The target is a PucR C-terminal helix-turn-helix domain-containing protein from Actinomycetes.

Target sequence: MALLAEVPQDTVRGNADVAAIARIADDSPEDLETLGTYCATGSLRRAADLLHLHHSSVARHLEQTGKTLGIDLTEPTGLLRARLALTAWRLLDE

Starting nanobody, numbered sequentially along the chain: EVQLVESGGGLVQPGGSLRLSCAASGFLFSLAILHWVRQAPGKGLEWIGRIVGRRSTKYAPSLKSLVTISRDNSKNTLYLQMNSLRAEDTATYYCVRSFSSQPPEGDGHWGQGTTVTVSS

In silico complex, binder last:
């Protein structure tokens, strides 16, 4: 968190992953809420509980989000990339 | 458990302004899709608008120039600012948490509502 806040905002805005997150917020906010809740909990079950959805719906939205981002959210490196992009976007949204 | 508690309603003169608040708990507030909806006495539900994050807002076209939705994530509070109020704005106002950007039609989690009466 603190390290990302020191990156120039124009650099963050120009990042392709961050730009994709911004579009998801506008076009498919359900996918953004699902991604953010999954990132916060680390668990499909806990994310489903917080979202008040079945875990299969959470999994479906995460799959759609991964396709939109071009990131494999089932892989640890892919999830890290998505978490960083989401965190950077949330700092800009402040 | 999801809880939404609206406040700030009351009697307002025509032409006045009012800000409603919605205190929220039981879900991840900062990324939740949050709506304002109203229901005039004897009428159906009328969607006012919704917010995603702090900046992604959409409003009903007829209300776009008269209302502003905002949120304060540090207080888990959603706001509705209403200006140039008219008698037809008399209604019960609800905040709604719904897993959808589409206007809610009774689905999702609803507060108890706060009543605004616009009358001289």
């Amino acid at each position: 968190m603190a390290l990302l806040a020191e990156v120039p905002q124009d650099t963050v805005r120009g990042n392709a992953d961050v730009a994709a997150i911004a579009r998801i917020a506008d076009d498919s906010p359900e996918d953004l809420e699902t991604l953010g809740t999954y990132c916060a909990t680390g668990s499909l079950r806990r994310a489903a509980d917080l979202l008040h959805l079945h875990h299969s719906s959470v999994a479906r939205h995460l799959e759609q989000t991964g396709k939109t981002l071009g990131i494999d959210l089932t892989e640890p490196t892919g999830l890290l990339r998505a978490r960083l992009a989401l965190t950077a976007w949330r700092l800009l949204d402040e | 458990e999801v809880q939404l508690v609206e406040s700030g309603g009351g009697l307002v003169q025509p032409g006045g302004s009012l800000r409603l608040s919605c205190a929220a708990s039981g879900f991840l507030f900062s990324l939740a899709i949050l709506h304002w909806v109203r229901q005039a006495p004897g009428k159906g539900l009328e969607w006012i608008g919704r917010i995603v994050g702090r900046r992604s807002t959409k409003y009903a076209p007829s209300l776009k120039s008269l209302v502003t939705i905002s949120r304060d994530n540090s207080k888990n509070t959603l706001y509705l600012q209403m200006n140039s109020l008219r008698a037809e704005d008399t209604a019960t106002y609800y905040c709604v948490r719904s897993f959808s950007s589409q206007p809610p039609e009774g689905d999702g989690h609803w507060g108890q509502g706060t009543t605004v009466t616009v009358s001289s």

All structures and binding outcomes described here are computed predictions, not measurements.

The first variant makes the change R97->H in the binder's CDR3, where arginine forms a salt bridge with target E33, lies against target L51 and hydrogen-bonds to its backbone. Scoring suggests essentially unchanged binding. Histidine hydrogen-bonds to E33, as does the backbone of binder I33, which may offset the lost contacts. The starting design remains the template, the best design so far and the basis for further changes.

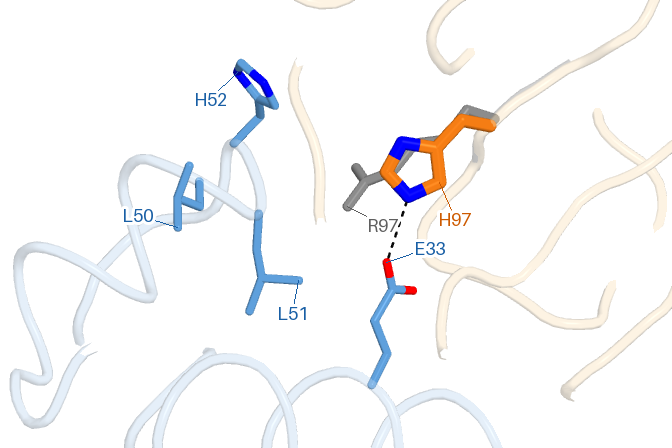
R97->H, with the old side chain gray, the new one orange, and target E33, L50, L51 and H52 blue. These views use one predicted model apiece and draw its polar contacts as dashes; the discussion ignores those that don't recur across predictions.

R55->K alters a CDR2 residue that only grazes target L92, D93 and E94. This variant is predicted to keep its affinity. Lysine hydrogen-bonds to the L92 backbone and rests against D93, but exchanging one flexible cation for another apparently adds little. The template stands.

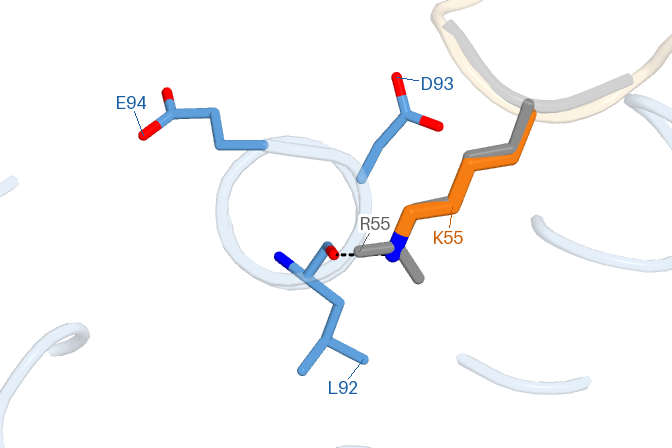
R55->K beside target L92, D93 and E94.

L31->P replaces a CDR1 leucine lying against L32 and G36 on a target helix. Under this variant, interaction is expected to be strongly disfavoured. No reliable bound arrangement emerges, so contacts cannot explain the loss, though proline's constrained backbone may distort the loop. The change is dropped.

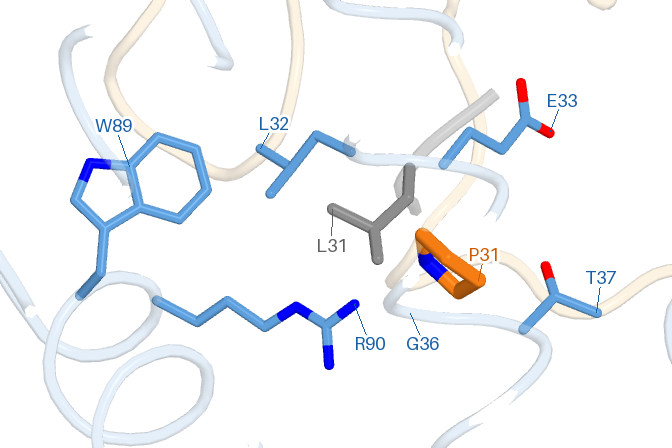
L31->P near target L32, G36 and W89.

L31->Y exchanges the same leucine, with its contacts to target L32 and G36, for an aromatic residue. It leaves the binder's modelled hold tighter than the template's. Tyrosine touches target E33, G36, W89 and R90, while binder V52 and R54 add contacts with target A25 and D93, respectively. The larger ring probably helps by bridging two helical stretches of the target. This variant becomes the template.

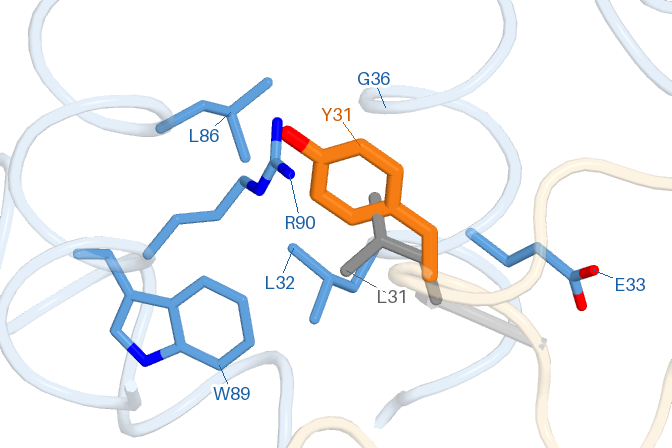
L31->Y among target E33, G36, W89 and R90.

V52->S changes a CDR2 valine that sits against target A25 and P29. With serine in place, the binder is predicted to bind far more loosely. Its position on the target becomes uncertain, so any explanation is tentative, but serine may be too small and polar for this nonpolar patch. Valine stays.

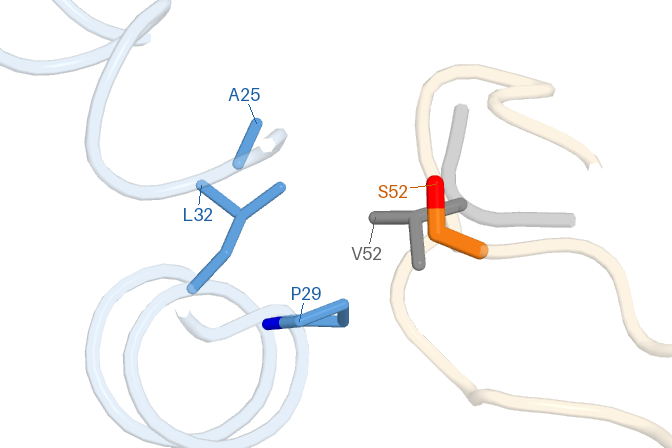
V52->S beside target A25, P29 and L32.

G53->S adds a side chain where CDR2 skims target W89 and D93. Grafting it onto the template leaves the computed grip about the same. Serine leans on W89, and binder V2 meets target H52, but these additions seem too modest to matter. Glycine is retained.

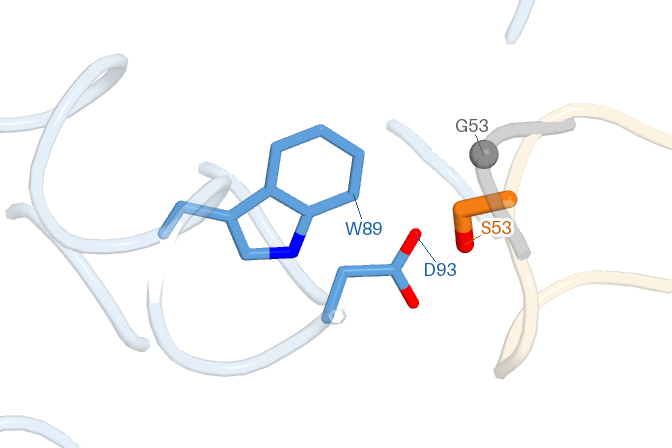
G53->S beside target W89 and D93.

F99->L replaces a CDR3 ring surrounded by target E30, E33, L51, L53 and H61. Scoring suggests much poorer binding. Leucine reaches only E33 and L53, which implies that hydrophobicity alone is insufficient and that the site needs the breadth of the ring. The template keeps phenylalanine.

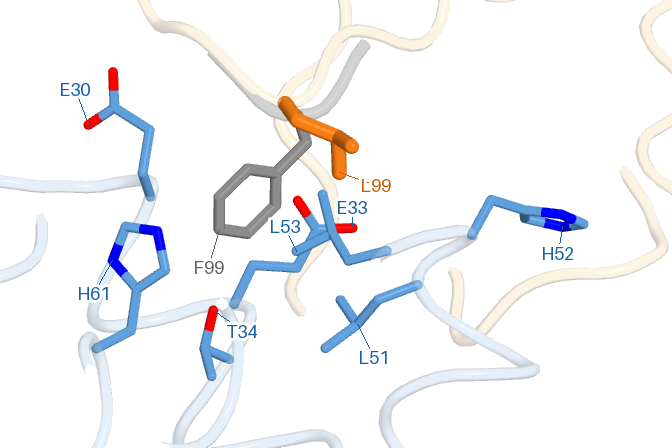
F99->L among target E30, E33, L51, L53 and H61.

L28->I and R54->S come together. The CDR1 leucine touches target T37 and L50, while the CDR2 arginine lies along target D93 and E94 and hydrogen-bonds to both. The variant gains predicted affinity. Isoleucine adds target A40 to the leucine's contacts, and serine gives up E94 but hydrogen-bonds to the D93 side chain. A better-fitting branched shape, a compact polar partner for D93, or both could be responsible. Both changes enter the template.

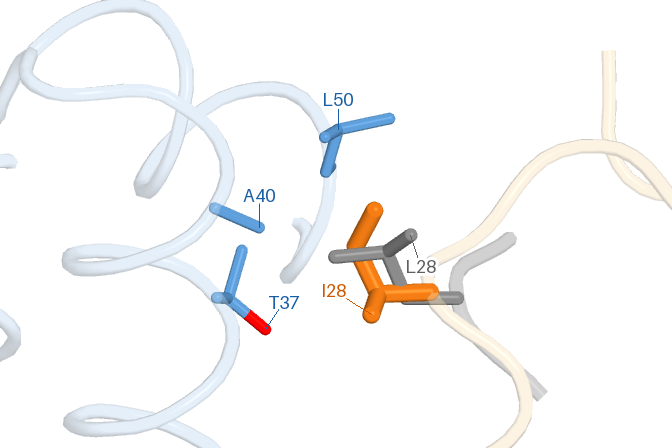
L28->I beside target T37, A40 and L50.

R55->N removes the charge from a binder residue that now rests on target D93 and hydrogen-bonds to the backbone there and at L92. Interaction is expected to be largely unaffected. Asparagine hydrogen-bonds to D93, binder S56 gains contact with target A25, and binder Y31 loses target E33. A positive charge seems unnecessary here, but the template stays as it is.

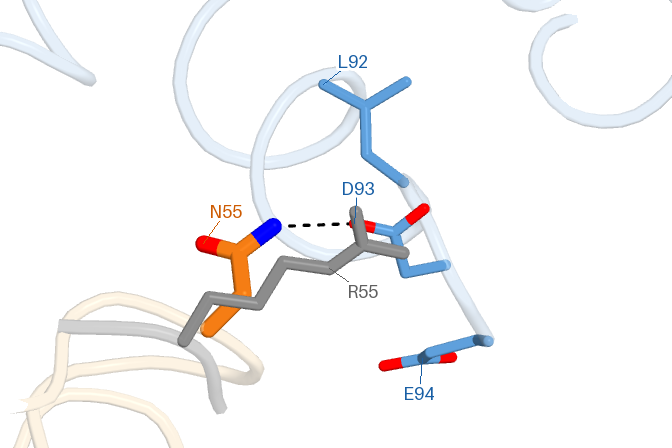
R55->N beside target L92, D93 and E94.

Y31->F and S54->G each remove a hydroxyl from the binder. The tyrosine contacts target E33, G36, L86, W89 and R90, and the serine hydrogen-bonds to target D93. Together they leave the predicted hold far looser. Phenylalanine loses E33 and R90, and glycine makes no lasting contact. Either hydroxyl may suit these charged surroundings, and glycine may also slacken the loop, but the effects cannot be separated. Neither change is kept.

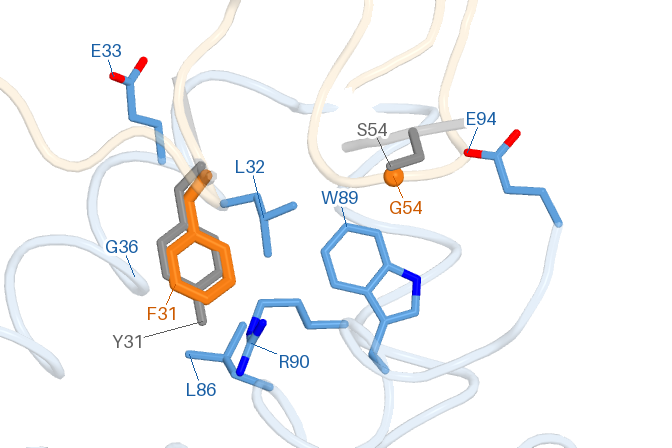
Y31->F and S54->G with target E33, G36, L86, W89, R90 and E94.

I28->R puts a long, charged side chain where the binder's isoleucine meets target T37, A40 and L50. Once this change is made, the binder is expected to bind much more loosely. The complex cannot be modelled with confidence, though a largely nonpolar patch would plausibly accommodate arginine poorly. Isoleucine remains.

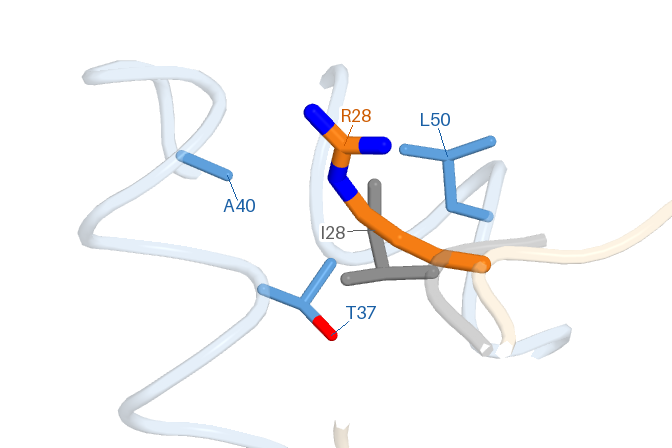
I28->R beside target T37, A40 and L50.

S56->N alters a CDR2 serine that hydrogen-bonds to target D26 and the backbone of target A25. Grafted onto the template, it leaves the modelled grip roughly unchanged. Asparagine keeps only the D26 bond, while binder V52 loses A25 and binder F99 loses target E33. These contacts appear dispensable, and the template keeps serine.

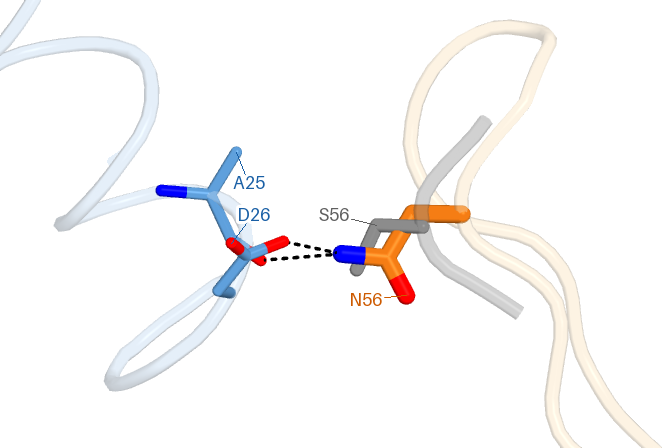
S56->N beside target A25 and D26.

V52->T swaps a methyl for a hydroxyl on the binder valine touching target A25 and P29. Scoring suggests better binding. Threonine keeps only P29, but the interface shifts around it. The backbones of binder S30 and G53 now hydrogen-bond to target R90, and binder Y31 trades target W89 for L32. Binder R55 and S56 lose hydrogen bonds to target D93 and D26, respectively. Unlike serine, threonine preserves valine's branched shape, which may maintain the fit at P29 while letting the loops settle around R90. This variant becomes the template.

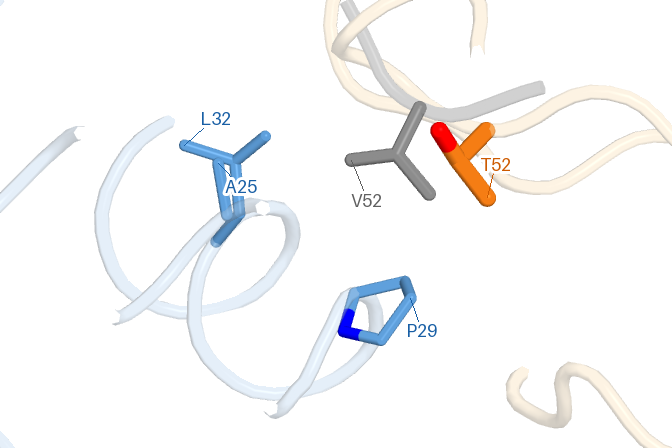
V52->T beside target A25, P29 and L32.

F99->K and S101->K add positive charges to CDR3. The phenylalanine contacts target E30, L51, L53 and H61, and the serine's backbone hydrogen-bonds to E30. The variant is predicted to lose much of its affinity. Binder K99 touches only L53, whereas K101 keeps the backbone bond and adds target P29. Binder I33 also loses its bond to target E33. Given the leucine result at 99, the missing ring is the likelier cause, though K101 may contribute. Both changes are discarded.

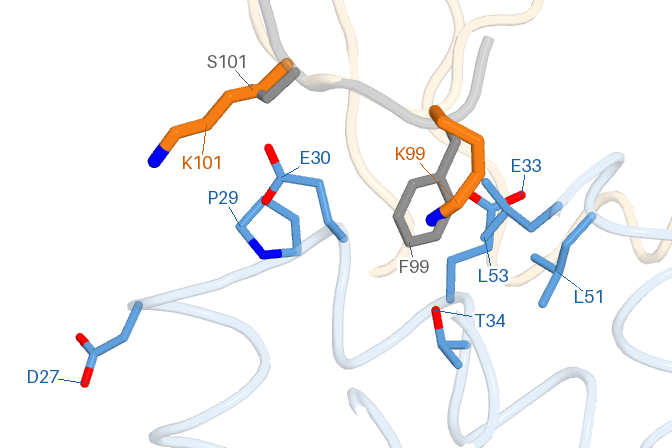
F99->K and S101->K near target P29, E30, L51 and L53.

Y31->L is paired with R97->Y. The binder's tyrosine spans target L32, E33, G36, L86 and R90, while its arginine forms the E33 salt bridge and contacts target L50 and L51. Under this variant, the modelled interaction is heavily disfavoured. Leucine retains only G36, and the new tyrosine hydrogen-bonds to E33. Binder I28, S30 and I33 lose contacts with target A40, R90 and E33, respectively. Reversing the earlier gain at 31 probably costs something, but a bulky ring at 97 could too. The template is unchanged.

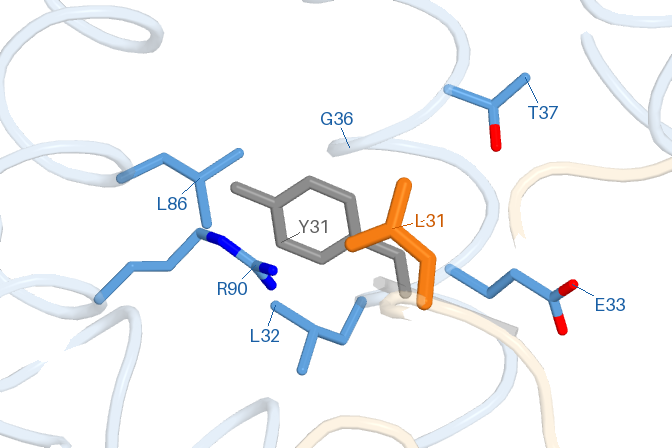
Y31->L among target L32, E33, G36, L86 and R90.

F27->M changes a CDR1 residue that merely brushes target L50, while R97->Q replaces the arginine engaging target E33, L50 and L51. The pair leaves the computed hold about as it was. Methionine stays marginal, and glutamine scarcely reaches E33. Binder S101 gains a hydrogen bond to target E30, while binder I33 and F99 lose contacts with E33 and L51, respectively. As with histidine at 97, the salt bridge appears replaceable. Neither change is carried forward.

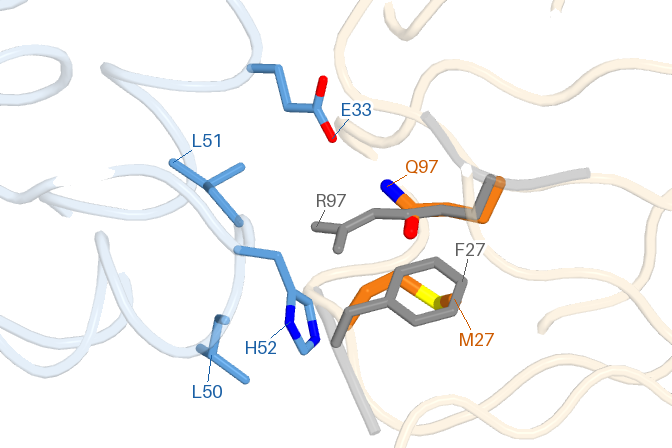
R97->Q and F27->M near target E33, L50, L51 and H52.

The best design carries L28->I, L31->Y, V52->T and R54->S. It is predicted to bind far better than the starting nanobody, with a confidently modelled interface.

Final sequence: EVQLVESGGGLVQPGGSLRLSCAASGFIFSYAILHWVRQAPGKGLEWIGRITGSRSTKYAPSLKSLVTISRDNSKNTLYLQMNSLRAEDTATYYCVRSFSSQPPEGDGHWGQGTTVTVSS

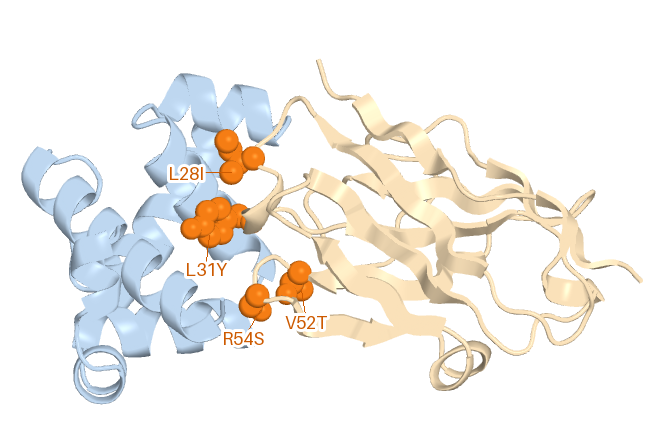
The final complex, with the target pale blue, the binder pale orange and side chains that differ from the start as orange spheres.

Against this target, the predictions favour two aromatic anchors on the binder: tyrosine at 31, reaching from target L32 and G36 across to L86 and R90, and phenylalanine at 99, among target E30, L51, L53 and H61. They also favour compact, branched side chains, with threonine at 52 against target P29 and isoleucine at 28 against target T37, A40 and L50. The isoleucine's advantage is seen only together with serine at 54, which finally rests on target W89.

Binder positions 55, 56 and 97 accept other polar residues, so fit appears to matter more than charge pairing. The predictions argue against proline at 31, arginine at 28, serine at 52, giving up either aromatic ring, and removing the hydroxyls at 31 and 54 together.